Interviewer: The target is a DUF4279 domain-containing protein from Gammaproteobacteria: MPDYKFCVSLNISHPNMEVEMITEQLSIQPTSLHNVGDLRVTKHGRILSGTYEDMRWSLDLCHGDRLDAEFVLFEDFISSKNAELEKHKSFFEKIRSSGGTVEYFVGWFSVGSINMNIYLEPPLLKSAADLGITIVLCAYPED

The starting minibinder is: SKRKLTPEDEKLKERARKVFKIVKQYSEVLAAFSDDTVEAVIEQAMEEPNLQEAIEYIEDVIQEYMDVNRFKNLYDRITDILTS

Structure prediction before any mutation:
């Protein structure tokens, strides 16, 4: 039995759309955001050089938590989110066709087990592909 | 010249070296930092008024070259290392 934890963000990036359009179209407030041309400000309030070259709209789908595979598998979580996002398919196509990206960015955490298997079966992959959402897996091995 | 470094400041230098080894895997710019560049960043951090501001300086240098919002979980681990 796989034993891991995960978290997922829905990330949208675009060279010239504004975050307000994303928020309005999805009717979902993001967890974090910036617009093209915004000053780059660190979490400590320091202003870095330059400005953001792309817009970013990011939503933590796990609400600040890491989900445990014992209670919900990653595959089932993504399948559920794909179903929820199906109504936005044409909007995601508009984002991608005008130079943007839509991705699930996944934190994937070992909890001491070597078995961290994730099964991305063809129906799940087709669902994500039809929506045009990239799945990015970022593994964090246990310390 | 500057404030007198404490034993905790010396510990921060070692934690920062560990952190820069980790973050080099996530940014081409940070990967290009030589050991001398890493040491120069650490020495600049030691010119901050206190330990907390030295930590923040190191984190801000990393945020310059690594997308902290995308890599939030990594950044949280980096903060834990620097403050341990």
């Amino acid at each position: 039995m796989p034993d891991y934890k995960f978290c997922v963000s829905l990330n949208i990036s675009h060279p010239n759309m504004e975050v307000e359009m994303i928020t309005e179209q999805l009717s979902i407030q993001p967890t974090s955001l910036h617009n093209v041309g915004d000053l780059r400000v660190t979490k400590h309030g320091r202003i870095l050089s330059g400005t953001y070259e792309d817009m970013r709209w990011s939503l933590d789908l796990c609400h600040g938590d890491r989900l445990d595979a014992e209670f919900v598998l990653f595959e089932d979580f993504i399948s559920s989110k794909n179903a929820e996002l199906e109504k936005h398919k044409s909007f995601f196509e508009k984002i991608r066709s005008s130079g943007g990206t839509v991705e699930y960015f996944v934190g994937w955490f070992s909890v001491g087990s070597i078995n961290m298997n994730i099964y991305l079966e063809p129906p799940l992959l087709k669902s994500a592909a039809d929506l045009g959402i990239t799945i990015v897996l970022c593994a964090y091995p246990e310390d | 010249s500057k404030r007198k470094l404490t034993p905790e400041d010396e510990k921060l230098k070692e934690r920062a070296r560990k952190v820069f080894k980790i973050v080099k895997q996530y940014s081409e710019v940070l990967a290009a930092f030589s050991d001398d560049t890493v040491e120069a960043v650490i020495e600049q951090a030691m010119e901050e008024p206190n330990l907390q501001e030295a930590i923040e300086y190191i984190e801000d240098v990393i945020q310059e070259y690594m997308d902290v919002n995308r890599f939030k979980n990594l950044y949280d681990r980096i903060t834990d290392i620097l403050t341990s």

Designer: Every structure and binding effect here is computed, not measured.

Interviewer: Were the binder to carry aspartate 60 to tryptophan, how would it fare against our reference, the starting design?

Designer: Likely far worse. Asp60, on helix 4, hydrogen-bonds to Thr42 and His44 in a target loop and rests against its Arg46. Tryptophan is probably too bulky there, and the variant has no reliable binding position.

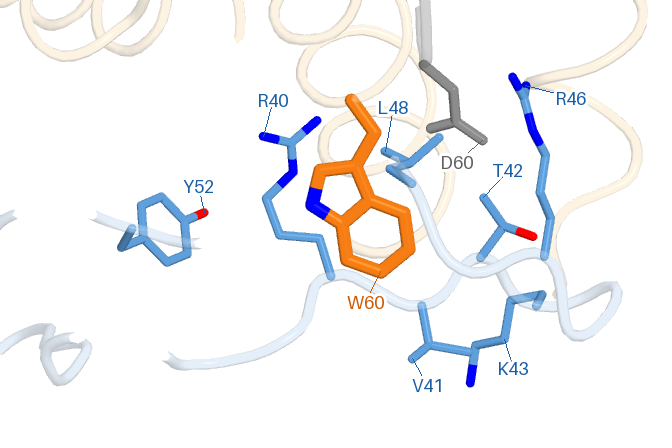
Binder aspartate 60 (gray) to tryptophan (orange), with target residues including Thr42 and Arg46 in blue. These views use one predicted model apiece and draw its polar contacts as dashes; some don't hold up in repeat predictions, and the text doesn't count them.

Interviewer: What happens to affinity with aspartate 60 to histidine?

Designer: Predicted affinity falls sharply, and the binder's placement becomes uncertain. Histidine can hydrogen-bond, but lacks the negative charge that presumably suits target Arg46.

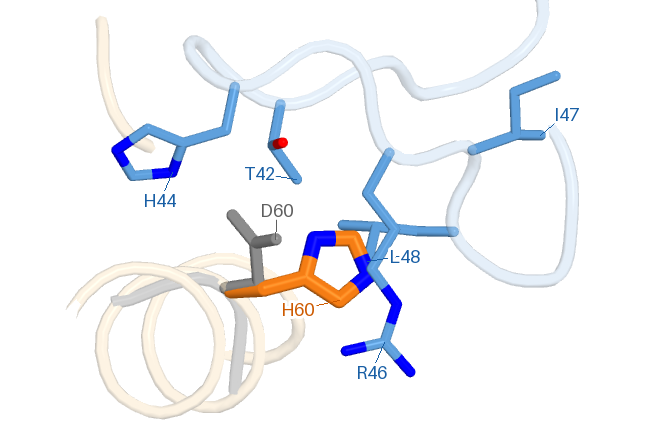
Aspartate 60 to histidine, overlaid on the reference pose, with target Thr42, His44 and Arg46.

Interviewer: Rate arginine 70 to lysine as a modification.

Designer: Harmful, the prediction says. Arg70, on helix 5, forms a salt bridge with target Glu103 and lies against target Phe105. Lysine yields no dependable pose, suggesting positive charge alone isn't enough.

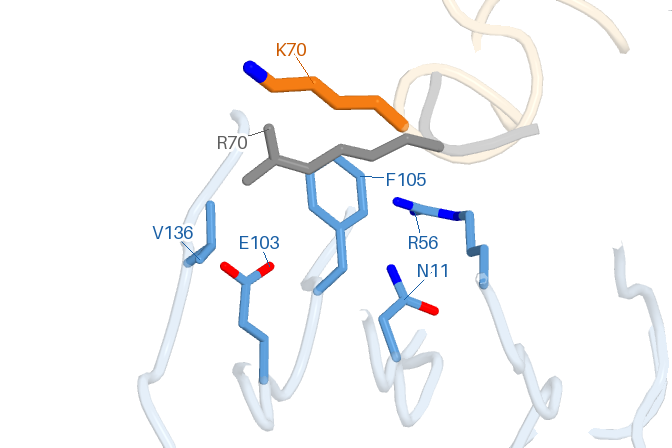
Arginine 70 to lysine, with target Glu103 and Phe105.

Interviewer: Quick check on aspartate 60 to glutamine: gain, loss or wash?

Designer: A large predicted loss, with no clear docking. Glutamine is polar but longer and neutral, so it probably can't reproduce aspartate's hold on target Thr42 and His44.

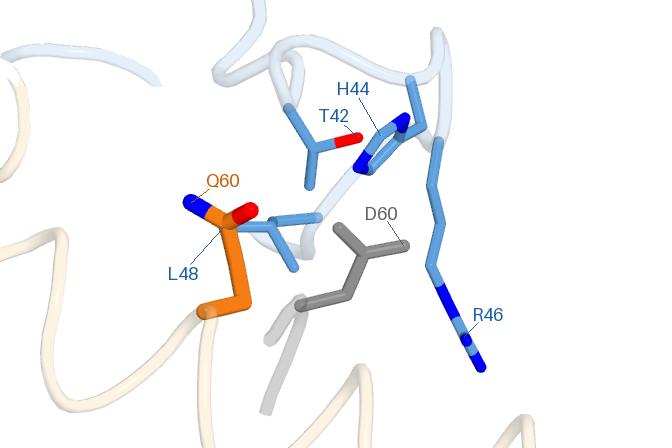
Aspartate 60 to glutamine, with target Thr42, His44 and Arg46.

Interviewer: Would a variant with aspartate 60 to threonine and arginine 77 to lysine beat the reference?

Designer: No, it's expected to fall far short. The mutations put at risk both Asp60's hydrogen bonds and Arg77's salt bridge from helix 5 to target Asp143. The new contacts are uncertain, and I can't divide the blame.

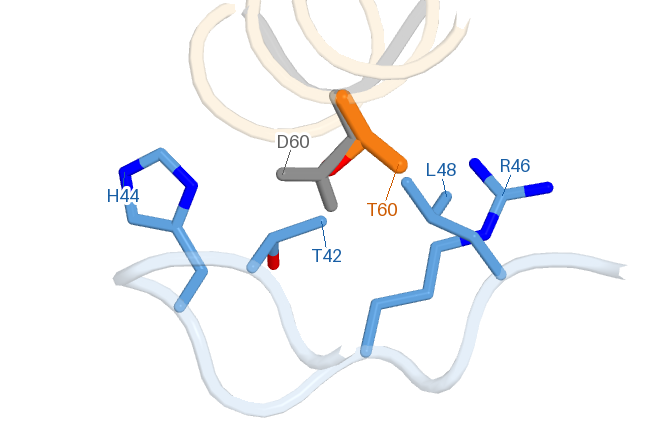
Aspartate 60 to threonine, overlaid on the reference pose, with target Thr42 and His44.

Interviewer: How would the binder fare with asparagine 73 to isoleucine?

Designer: Worse, by prediction. Asn73, on helix 5, sits against Phe109 and Tyr140 on the target's strands. Isoleucine gives no trustworthy pose; perhaps this spot needs polarity despite its aromatic neighbours.

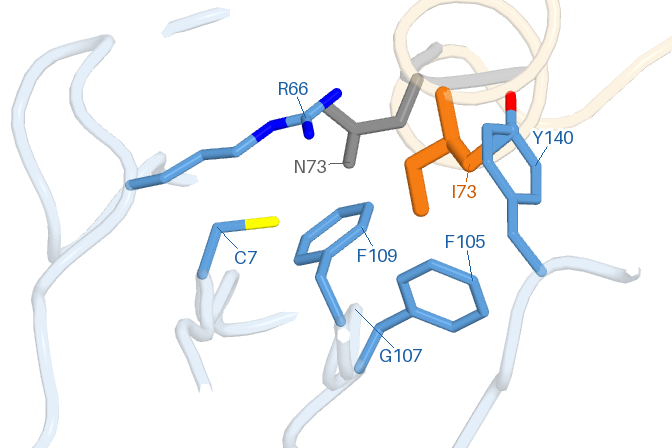
Asparagine 73 to isoleucine, with target Phe109 and Tyr140.

Interviewer: What does phenylalanine 71 to lysine do to affinity?

Designer: Computed affinity drops steeply. The ring, on helix 5, covers target Phe105 and Cys138. A charge probably suits that nonpolar patch poorly, though the variant can't be placed reliably.

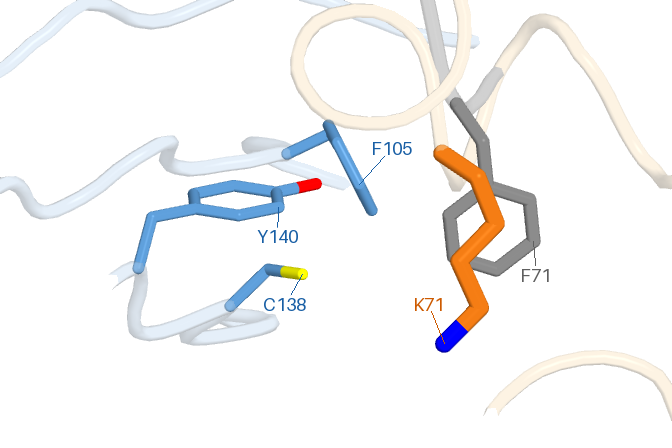
Phenylalanine 71 to lysine, with target Phe105 and Cys138.

Interviewer: How do you rate aspartate 60 to phenylalanine?

Designer: Very harmful, most likely, with no convincing modelled pose. Phenylalanine's side chain cannot hydrogen-bond to target Thr42 or His44.

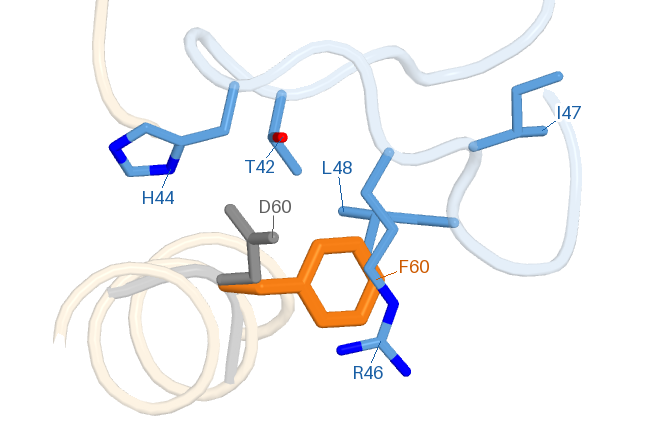
Aspartate 60 to phenylalanine, overlaid on the reference pose, with target Thr42 and His44.

Interviewer: Glutamate 64 to arginine with asparagine 73 to serine: gain, loss or wash?

Designer: A heavy predicted loss. Glu64, on helix 4, pairs with target Arg40 and hydrogen-bonds to target Ser49. Arginine could repel Arg40, while serine offers the target's aromatic rings less surface. The pose is unresolved, and either could be responsible.

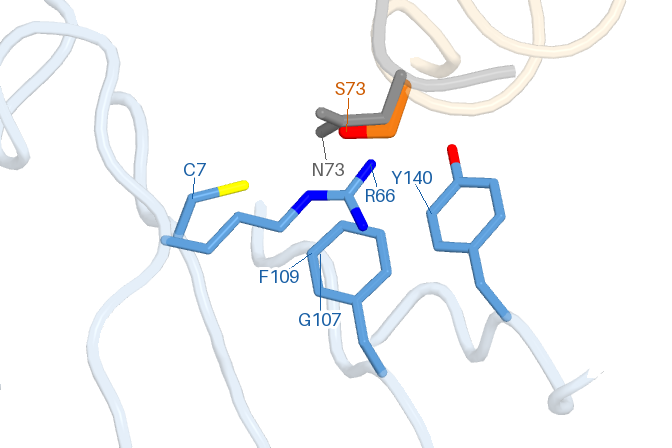
Asparagine 73 to serine, overlaid on the reference pose, with target Phe109 and Tyr140.

Interviewer: Assuming phenylalanine 71 to tryptophan were built, would it beat the reference?

Designer: It's predicted to, and it becomes the reference. Oddly, Trp71 leaves target Phe105 and Cys138 without finding a lasting partner. The binder shifts: its Tyr26 meets target Tyr140, Val68 meets target Arg56, and Asn69 hydrogen-bonds to target Asn11. Its Glu64 and Asp67 lose their salt bridges. Any benefit seems indirect, through that repositioning.

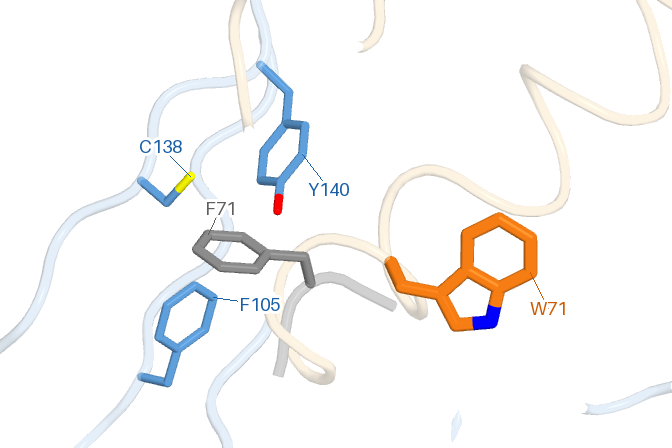
Phenylalanine 71 to tryptophan, with target Phe105, Cys138 and Tyr140.

Interviewer: Were that binder to carry tyrosine 57 to glutamate, how would it fare?

Designer: Far worse, by prediction. Tyr57, on helix 4, only grazes target Arg46. Glutamate forms a salt bridge there and hydrogen-bonds to target Thr42 and His44, but the binder moves, and its Glu59 and Asp60 lose hydrogen bonds to that loop. The new contacts may displace better ones.

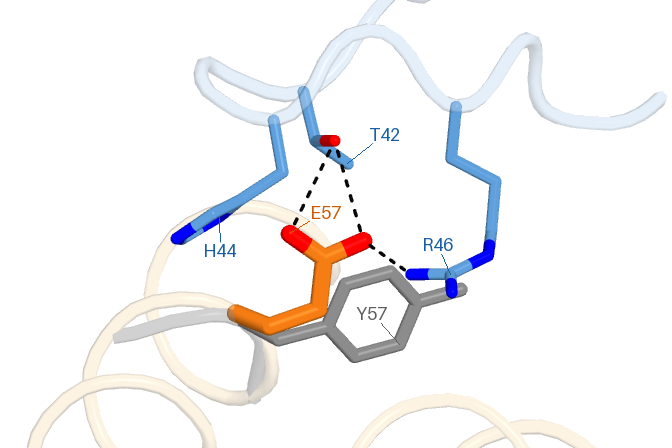
Tyrosine 57 to glutamate, the old binder overlaid on the new pose, with target Thr42, His44 and Arg46.

Interviewer: What happens to affinity with glutamate 56 to asparagine?

Designer: Modelled affinity holds about steady, so the reference stays. Both side chains lean on target His44 from helix 4, a contact that apparently needs no charge.

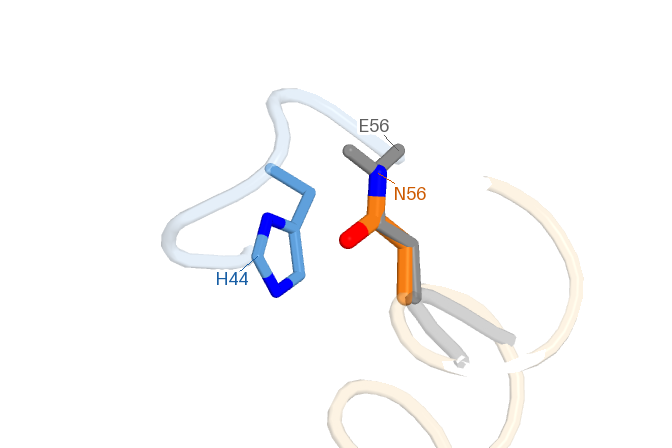
Glutamate 56 to asparagine, with target His44.

Interviewer: Rate glutamate 64 to tyrosine together with asparagine 73 to methionine.

Designer: Predicted to be very harmful. In the reference, Glu64 touches target Arg40 and Leu48, while Asn73 hydrogen-bonds to target Tyr140 and Arg66. With both changed and no credible pose, the cause stays open.

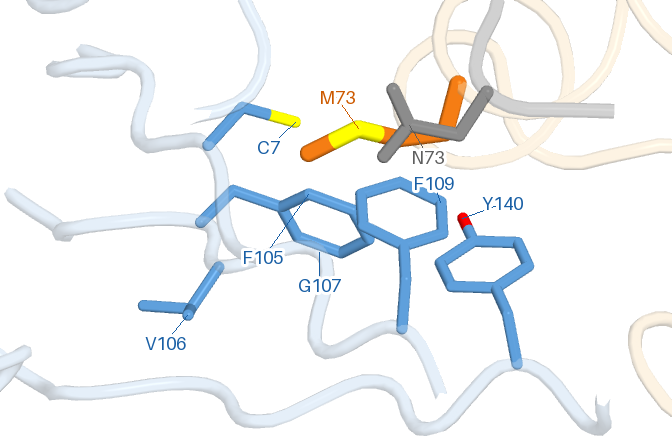
Asparagine 73 to methionine, with target Phe109 and Tyr140.

Interviewer: Glutamine 63 to arginine: gain, loss or wash?

Designer: A computed loss. Gln63, on helix 4, rests on target Thr42 and hydrogen-bonds to the backbone of target Lys43. Arginine merely brushes them, perhaps because that loop is already positive. Binder Glu59 and Asp60 also lose hydrogen bonds, and fresh contacts nearby apparently don't compensate.

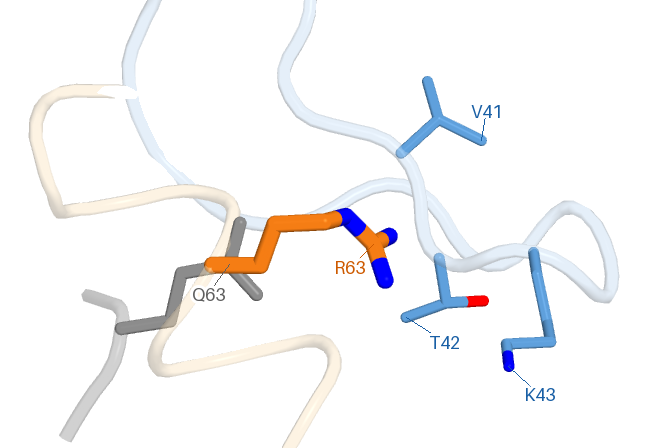
Glutamine 63 to arginine, with target Val41, Thr42 and Lys43.

Interviewer: Would asparagine 73 to leucine beat the reference?

Designer: No, it's expected to trail badly. Leucine still lies against target Phe109 and Tyr140, but the hydrogen bonds to target Tyr140 and Arg66 disappear. As with isoleucine, nonpolar contact seems insufficient, even with additional contacts elsewhere.

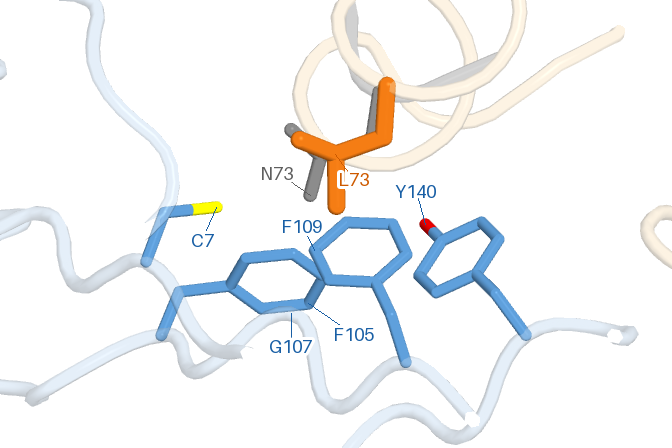
Asparagine 73 to leucine, with target Phe109 and Tyr140.

Interviewer: How would the binder fare carrying arginine 70 to histidine?

Designer: Better, by prediction, making it the reference. Since the shift, Arg70 only touches target Cys138. Histidine keeps that contact and hydrogen-bonds to target Tyr140, which binder Asn73 stops doing. A compact polar ring appears to suit this spot.

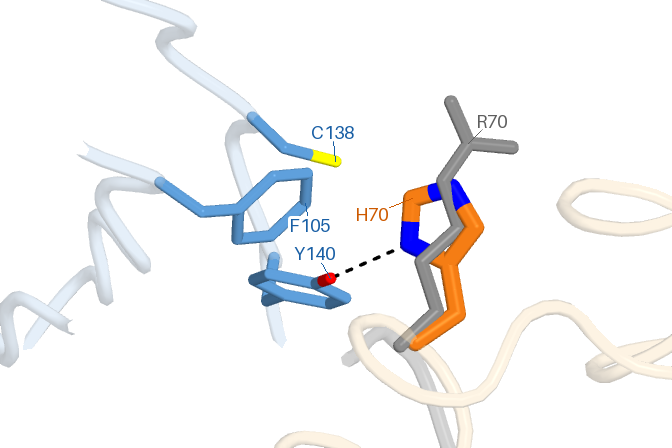
Arginine 70 to histidine, with target Cys138 and Tyr140.

Interviewer: What happens to affinity when histidine 70 to phenylalanine is introduced?

Designer: Predicted affinity plunges. Phenylalanine contacts target Phe105 and Cys138 but cannot hydrogen-bond to target Tyr140. Binder Asn73 resumes that job, so the bond may be worth more coming from histidine.

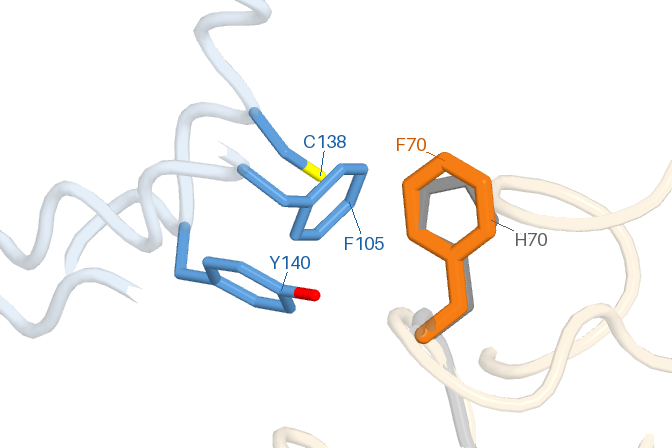
Histidine 70 to phenylalanine, with target Phe105, Cys138 and Tyr140.

Interviewer: Rate glutamate 56 to asparagine plus valine 68 to glutamate.

Designer: Beneficial in the prediction, and both enter the reference. Asn56 keeps the contact with target His44. On helix 5, where valine simply touched target Arg56, Glu68 adds a salt bridge to it and a hydrogen bond to target His34. That probably explains the gain, since Asn56 alone is about neutral in an earlier round, though on a different reference.

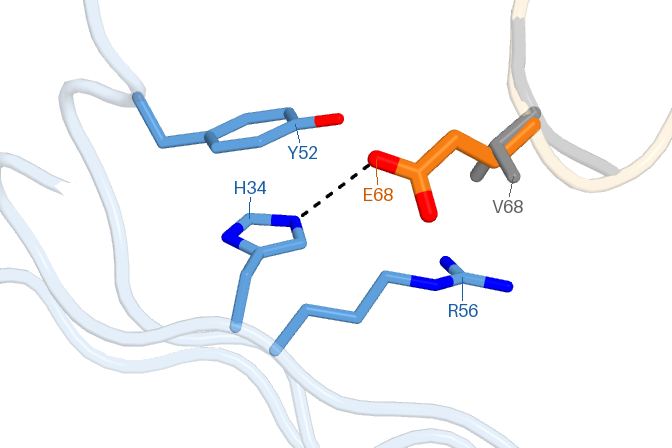
Valine 68 to glutamate, with target His34 and Arg56.

Interviewer: Quick check on histidine 70 to tyrosine: gain, loss or wash?

Designer: A predicted loss. Like phenylalanine, tyrosine lies against target Phe105 and Cys138, and despite its hydroxyl it makes no hydrogen bond to target Tyr140. That again suggests histidine's bond matters.

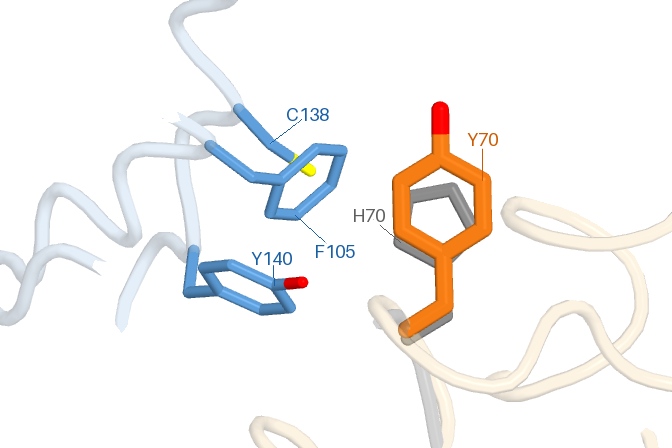
Histidine 70 to tyrosine, with target Phe105, Cys138 and Tyr140.

Interviewer: Which design comes out best overall?

Designer: The one carrying Asn56, Glu68, His70 and Trp71, predicted to bind far better than the start, with a confidently modelled interface: SKRKLTPEDEKLKERARKVFKIVKQYSEVLAAFSDDTVEAVIEQAMEEPNLQEAINYIEDVIQEYMDENHWKNLYDRITDILTS

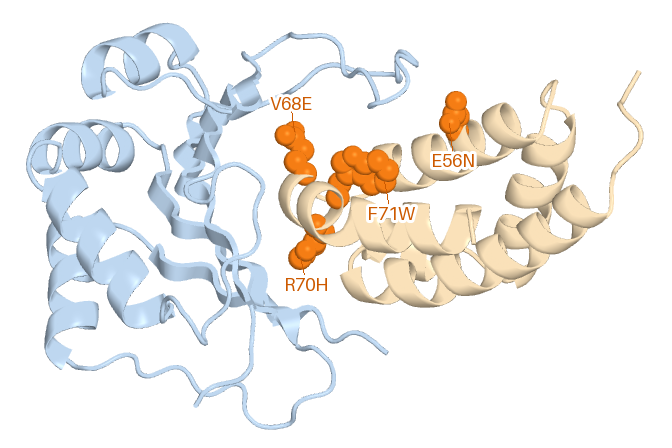
The final complex, target pale blue and binder pale orange, with side chains that differ from the start as orange spheres.

Interviewer: So what does this target want from a binder?

Designer: The predictions favor acidic and neutral polar side chains on helix 4, facing the target loop from Arg40 to Ser49: Glu59, Gln63, Glu64 and especially Asp60, where every replacement tried fares far worse. Binder position 56 accepts glutamate or asparagine.

Against the target's strands, they favor Glu68 to pair with target Arg56, Asn69 and His70 to hydrogen-bond to target Asn11 and Tyr140 respectively, and a small polar Asn73 beside target Phe109. Tryptophan is preferred at binder position 71, apparently for its effect on the pose.

They argue against positive charge at binder positions 63 and 71, nonpolar replacements at 73, phenylalanine or tyrosine at 70, and a glutamate at 57 that may compete for a loop the binder already holds.